Binder Design Against a YdhG-like Domain-Containing Protein

The target is a YdhG-like domain-containing protein; the chain shown may be one domain of it.

Target sequence: MAELKTRKTEASVTDFLNGIADERKRQESFTLLELMREATGQEPKMWGANIVGFGDVHLRYETGRELDWFPVGFSPRKQNLTVYINKGLTDYQPLLGRLGKYRTGKSCLYINKLADVDTGVLKEIIRQASMAGIFYSQ

Starting binder: HMTLKELLDALRDFMERGGGIDEFYALFDAFEELMDEADERADDDDDDDDDYDYELMDALWDLMMKAMPKQAVGYYNQ

Nothing here was measured in a laboratory: the complexes are computed models, and each effect was called from how well a structure prediction model rated the interface.

The first change was Glu32 to Leu, and the mutant was predicted to bind the target about as tightly as the best design so far, which was still the starting binder. Residue 32 sits on the binder's second helix, where Glu32 had only marginal contact with the target's Thr6 and Asn50. Leu32 lay against the target's Gly48 and Ile51 instead. The apolar side chain probably suited Ile51, but elsewhere the binder's Trp61 lost its hydrogen bond to the target's Asn86. The starting binder was kept.

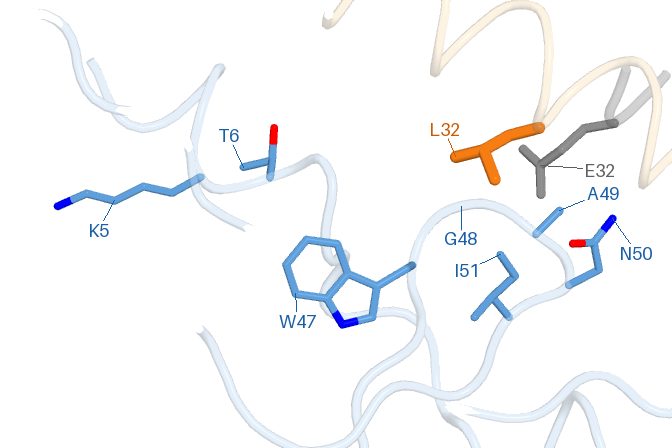
Glu32 to Leu in close-up, with the old side chain gray, the new one orange and the target's residues, including Gly48, Asn50 and Ile51, blue. Here and below, any dashes link polar atoms that lie close in one sampled model; the text counts only contacts that most of the models share.

With Tyr54 to Phe in place, the target was predicted to be engaged as well as by the best design so far. Tyr54, on the binder's third helix, lay against the target's Arg103 and Tyr110. Phe54 kept both neighbors and added Asn80. The change removes only a hydroxyl group, so the ring is probably what matters most at this position. The mutant was not carried forward.

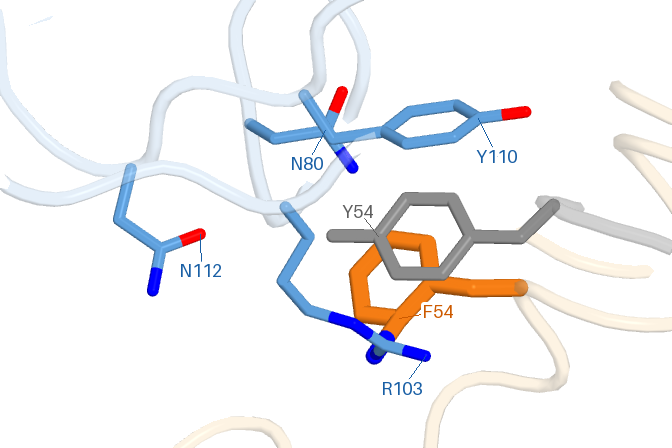
Tyr54 to Phe in close-up, beside the target's Asn80, Arg103, Tyr110 and Asn112.

Relative to the best design so far, Asp36 to Glu was predicted to leave the association with the target essentially unaltered. Asp36, on the second helix, made a hydrogen bond to the target's Asn50. Glu36 made the same bond and also rested against that residue. The two acids differ by only a short stretch of chain, which probably explains why either one served. In the same model the binder's Asp62 lost its salt bridge with the target's Lys106, yet the prediction held level. The starting binder remained the reference.

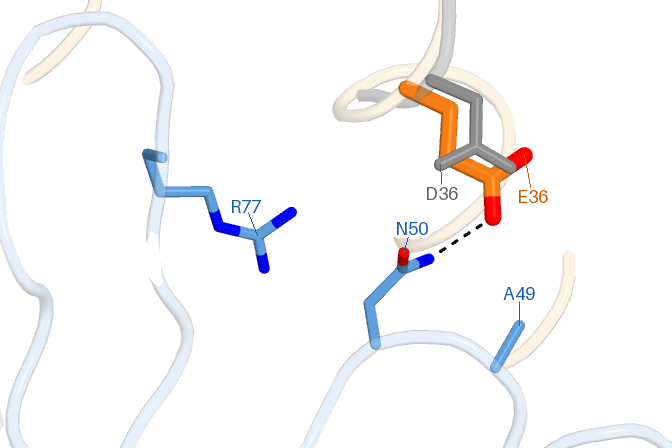
Asp36 to Glu in close-up, near the target's Ala49, Asn50 and Arg77.

Gly74 to Trp gave a mutant that was probably indistinguishable from the best design so far, according to the prediction. Gly74 lies on the binder's short strand and came only just within reach of the target's His58 and Leu59. Trp74, despite its size, made no lasting contact with the target. Its bulk presumably pointed away from the interface. The binder's Tyr52 gained a hydrogen bond to the backbone of the target's Lys78, without a visible benefit. This mutant, too, was set aside.

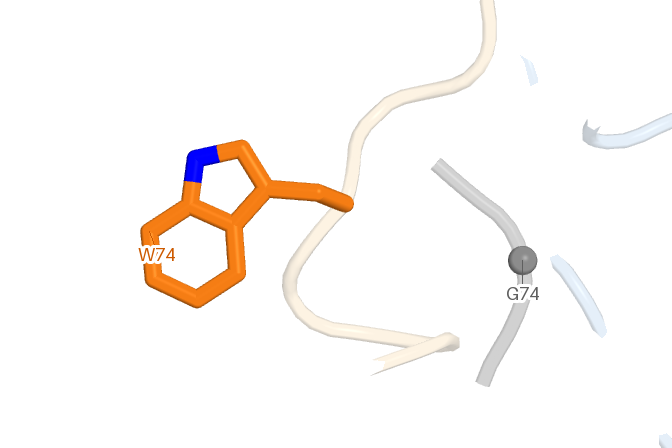
Gly74 to Trp in close-up, the old binder laid onto the new pose, with no target residue near enough to be drawn.

Applied to this binder, Asp44 to Leu was predicted to be neutral for binding the target. Residue 44 is at the far end of the second helix and touched nothing on the target, either as Asp or as Leu. With no partner on the target to lose or gain, a flat result is unsurprising. The binder's Met68 did settle against the target's Phe135 in the new model, but that did not shift the prediction. The starting binder was again retained.

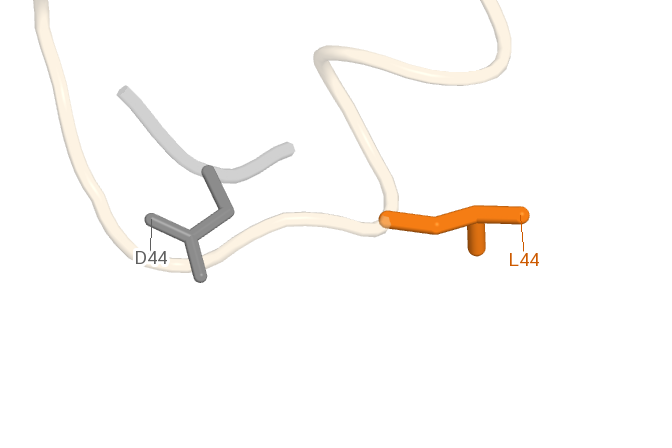
Asp44 to Leu in close-up, the old binder laid onto the new pose, with no target residue near enough to be drawn.

Next came Asp50 to Arg, and this mutant was predicted to bind the target more tightly than the best design so far. Residue 50 is in the loop between the second and third helices. Asp50 had only grazed the target's Arg103, and Arg50 made no lasting contact at all. On the second helix, Phe28 and Glu32 both moved against the target's Gly48, and Glu32 gained a hydrogen bond to the backbone of Asn50, while Asp62 lost its salt bridge with Lys106. The contacts do not show why the change helped; one possibility is that a positive charge eases repulsion within the binder's own run of aspartates. The mutant became the best design so far, and Arg50 was carried into everything that followed.

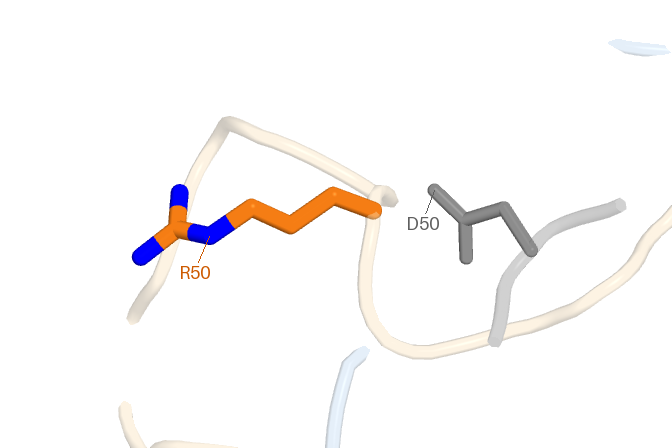
Asp50 to Arg in close-up, the old binder laid onto the new pose, with no target residue near enough to be drawn.

With Gly20 to Asp in place, the target was predicted to be engaged about as well as by the best design so far. Gly20 belongs to the loop just before the second helix, and neither it nor Asp20 met the target. Small changes elsewhere ran both ways: Tyr75 came to rest on the target's Leu59, while Phe28 left Gly48 and Tyr76 left Val57. A residue facing solvent can probably be polar or absent of side chain without much consequence. The Arg50 design stayed in the lead.

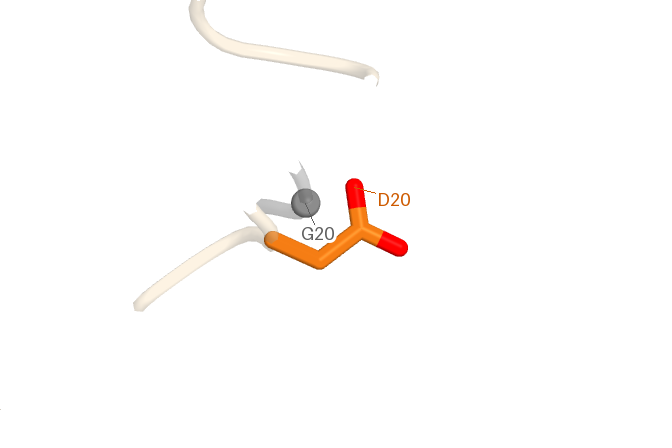
Gly20 to Asp in close-up, with no target residue near enough to be drawn.

Relative to the best design so far, Gly74 to Ala was predicted to weaken the association with the target. On the strand, Gly74 had slight contact with the target's His58; Ala74 had slight contact with His58 and Leu59. The visible losses were on the second helix, where Phe28 and Glu32 drew away from Gly48 and Glu32 gave up its hydrogen bond to the backbone of Ala49. Size alone cannot be the reason, since the much larger Trp was neutral here in the starting binder, and the contacts do not settle the matter. Gly74 was kept.

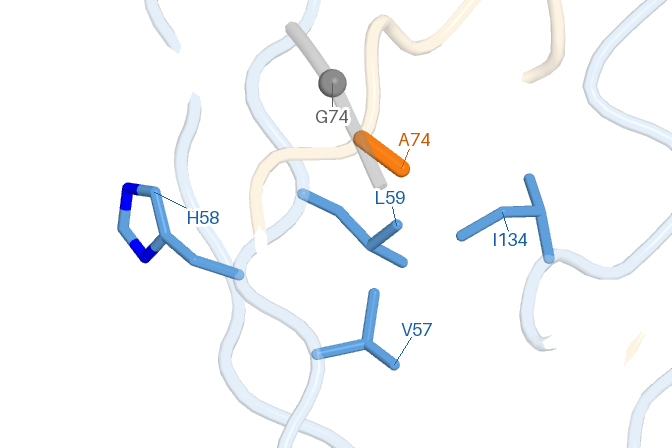
Gly74 to Ala in close-up, near the target's Val57, His58, Leu59 and Ile134.

Ile21 to Ala produced a mutant that the prediction rated probably indistinguishable from the best design so far. Ile21, at the start of the second helix, lay against the target's Tyr61, Arg65 and Leu67. Ala21 made only light contact with Tyr61, Glu66 and Leu67. The smaller side chain buries less apolar surface, but the loss was apparently affordable, perhaps because Tyr25 moved onto the target's Leu4. Ile21 stayed in the design.

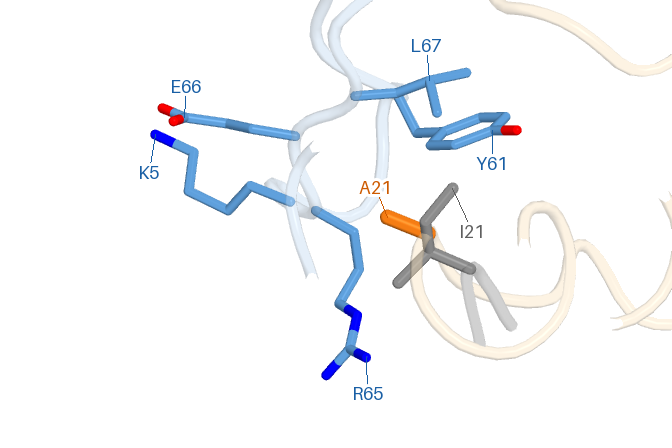
Ile21 to Ala in close-up, beside the target's Tyr61, Arg65, Glu66 and Leu67.

Applied to this binder, Glu55 to Asp was predicted to be detrimental to binding the target. Residue 55 is on the third helix and had no lasting contact with the target in either form. The binder's Asp62 regained a salt bridge with Lys106, and Phe28 lost its place against Gly48. The charge is the same and only the length differs, so the contacts leave this result unexplained. Glu55 was retained.

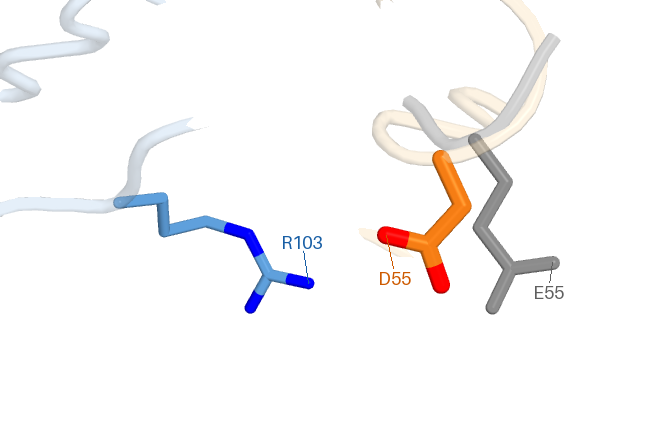
Glu55 to Asp in close-up, with the target's Arg103 nearby.

Then Asn77 to Glu was tried, and the mutant was predicted to bind the target more loosely than the best design so far. Asn77, on the strand, made a hydrogen bond to the target's Gln42. Glu77 lost it and sat lightly against Asp56 and His58. Bringing a negative charge close to the target's Asp56 is a likely reason for the decline. Away from the site, Tyr25 gave up Thr6 and Trp69, and Asp62 lost its hydrogen bond to Tyr136. Asn77 was kept.

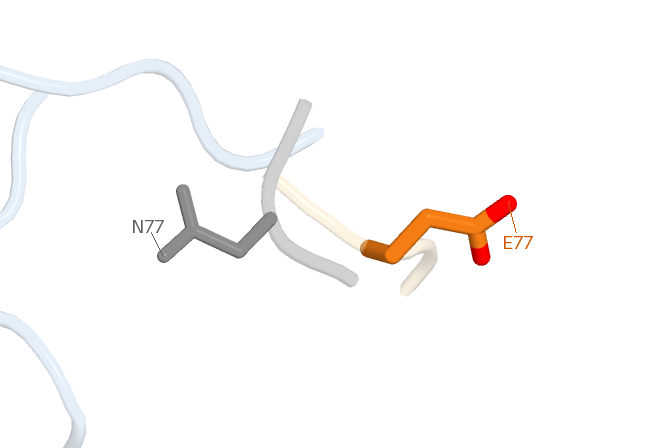
Asn77 to Glu in close-up, the old binder laid onto the new pose, with no target residue near enough to be drawn.

With Tyr25 to Phe in place, the target was predicted to be engaged as well as by the best design so far, though the binder shifted its position. Tyr25, on the second helix, had touched the target's Lys5, Thr6, Arg7 and Trp69 and made a hydrogen bond to the backbone of Lys5. Phe25 lost that bond and lay against Ala2, Leu4, Arg65 and Leu67. An aromatic ring without a hydroxyl group probably fits this largely apolar patch well enough to compensate. Tyr25 remained in the design.

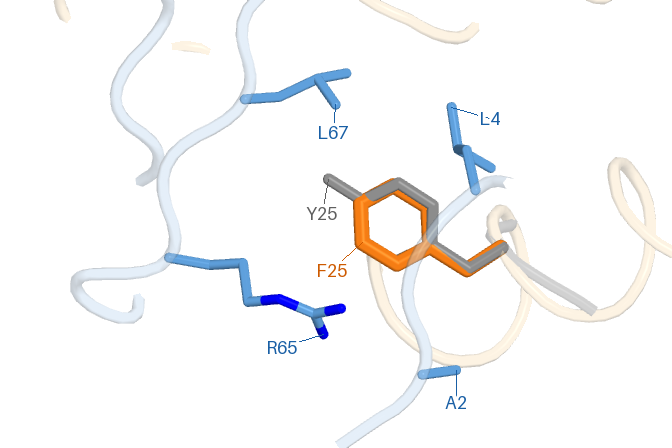
Tyr25 to Phe in close-up, the old binder laid onto the new pose, beside the target's Ala2, Leu4, Arg65 and Leu67.

Relative to the best design so far, Asp62 to Ser was predicted to weaken the association with the target. Asp62, on the third helix, made a hydrogen bond to the target's Tyr136. Ser62 lost it and only brushed Lys106. The shorter, uncharged side chain probably offers less to both residues. Met65 and Lys66, further along the same helix, also came away from Tyr136, and a new salt bridge between the binder's Asp51 and the target's Arg103 did not make up the difference. Asp62 stayed.

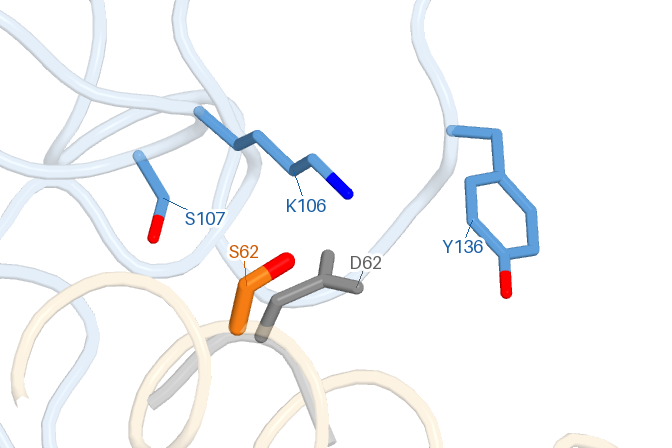
Asp62 to Ser in close-up, near the target's Lys106, Ser107 and Tyr136.

Phe14 to Val gave a mutant that was probably much tighter than the best design so far, according to the prediction. Residue 14 is on the binder's first helix and had no lasting contact with the target before or after. Elsewhere, the backbones of Asp58 and Pro69 gained hydrogen bonds to the target's Tyr110 and Tyr61, and Tyr75 settled on Leu59, while Tyr54 lost its hydrogen bond to Asn80. These shifts accompany the gain but do not explain its size. The mutant became the best design so far, carrying both Arg50 and Val14.

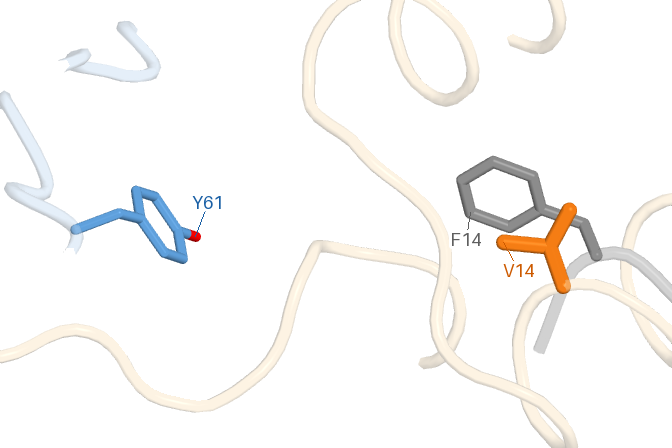
Phe14 to Val in close-up, with the target's Tyr61 nearby.

Applied to this binder, Trp61 to Ala was predicted to be severely detrimental to binding the target. Trp61, on the third helix, lay among the target's Ile51, Trp69, Phe70, Tyr84, Asn86 and Cys108, and made a hydrogen bond to Asn86. For the Ala61 mutant the model found no arrangement it could trust, so no replacement contacts can be described. Losing a large aromatic side chain from a mostly apolar pocket is the probable reason. Trp61 was kept.

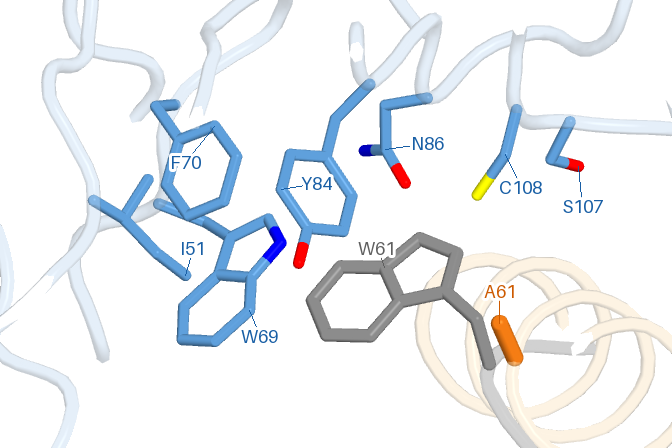
Trp61 to Ala in close-up, among the target's Ile51, Trp69, Phe70, Tyr84, Asn86 and Cys108.

Tyr75 to Asn followed, and the mutant was predicted to bind the target far more loosely than the best design so far. Tyr75, on the strand, rested on the target's Leu59. Asn75 made no lasting contact, and the backbone pairing between the binder's Gln78 and the target's Asp56 was lost as well. A small polar side chain is probably a poor substitute for an aromatic ring against leucine. Tyr75 stayed.

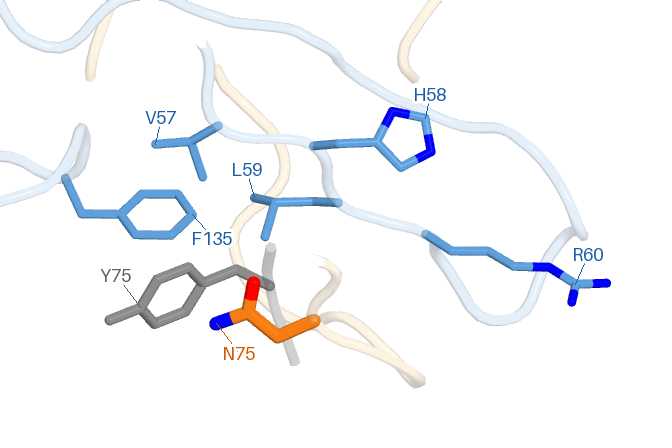
Tyr75 to Asn in close-up, near the target's Val57, His58, Leu59, Arg60 and Phe135.

With Asp39 to Ser in place, the target was predicted to be engaged far worse than by the best design so far. Asp39, on the second helix, lay against the target's Arg77 and Lys78 and made a hydrogen bond to the backbone of Lys78. Ser39 kept that bond and the contact with Arg77, but no longer lay against Lys78. What it lacks is a negative charge beside two basic residues, which is the likeliest reason for the fall. Glu32 formed a salt bridge with Arg77, yet this did not rescue the mutant. Asp39 was retained.

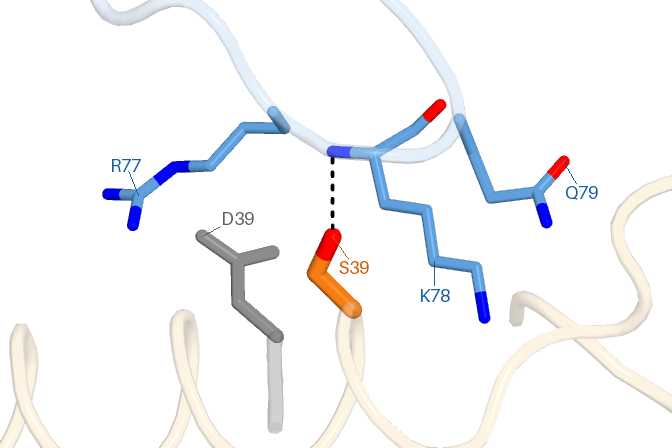
Asp39 to Ser in close-up, beside the target's Arg77, Lys78 and Gln79.

Relative to the best design so far, Gln71 to Gly was predicted to strengthen the association with the target. Residue 71 is in the loop between the third helix and the strand. Gln71 had only slight contact with the target's Tyr61, and Gly71 was in slight contact with Tyr61 and Gln138. Phe28, far along the chain, also came to rest on Thr6. The contacts hardly account for the improvement, though glycine's flexibility may let the loop settle more easily. This mutant was carried forward.

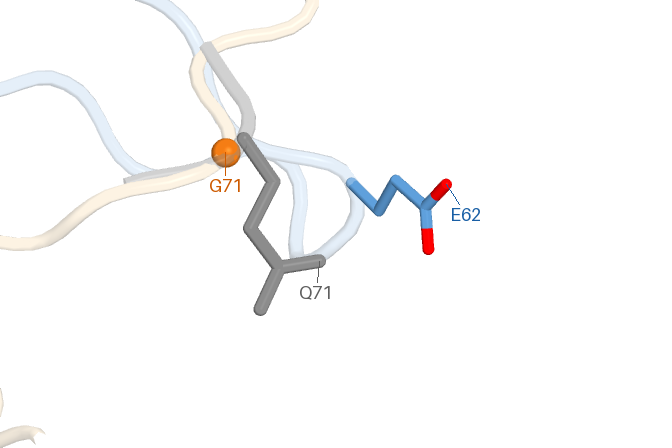
Gln71 to Gly in close-up, with the target's Glu62 nearby.

That mutant was the best design overall. It differs from the starting binder by Asp50 to Arg, Phe14 to Val and Gln71 to Gly, and it was predicted to bind far more tightly than the start.

Final binder: HMTLKELLDALRDVMERGGGIDEFYALFDAFEELMDEADERADDDDDDDRDYDYELMDALWDLMMKAMPKGAVGYYNQ

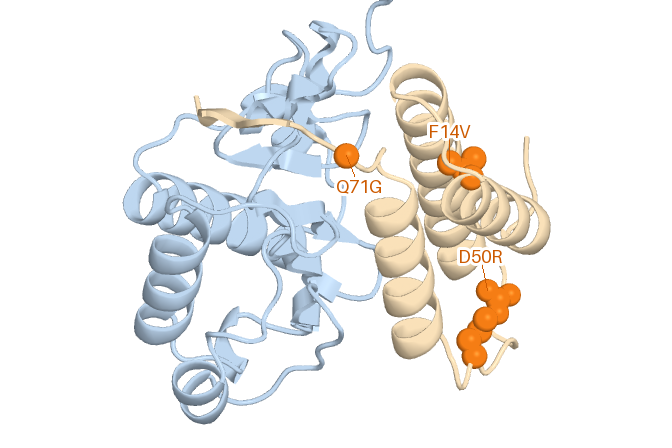
The whole final complex, with the target pale blue, the binder pale orange and the side chains that differ from the start shown as orange spheres.

What this target wants from a binder, so far as the predictions go, is an apolar and aromatic core bordered by acids. Trp61 is the clearest anchor: they favor a large aromatic side chain in the pocket around the target's Trp69, Tyr84 and Cys108, and Ala there was ruinous. Tyr75 needs a side chain that can cover Leu59, and Asn could not. At positions 25 and 54 an aromatic ring seems to be enough, since Phe did as well as Tyr. Position 21 is more forgiving, as Ala matched Ile.

Around that core, the predictions favor acids facing the target's basic residues. Asp39 belongs beside Arg77 and Lys78, and Ser was a poor replacement even though it kept a hydrogen bond. Asp62 is better than Ser near Lys106 and Tyr136, although its salt bridge with Lys106 came and went without tracking the outcome. At position 36, either Asp or Glu can reach Asn50. At position 32, Leu was no worse than Glu, so a charge is not essential there.

The things to avoid are cutting back Trp61 or Tyr75, removing the charge at position 39, and placing an acid at position 77, close to the target's Asp56. Gly74 calls for caution, because Ala was unfavorable while Trp, tested in the earlier starting binder, was neutral. Finally, all of the predicted gains came from positions with little or no contact with the target: 14, 50 and 71. The predictions therefore favor leaving the working contacts alone and looking for improvement in the binder's supporting helix and loops, even where the reason for a gain remains unclear.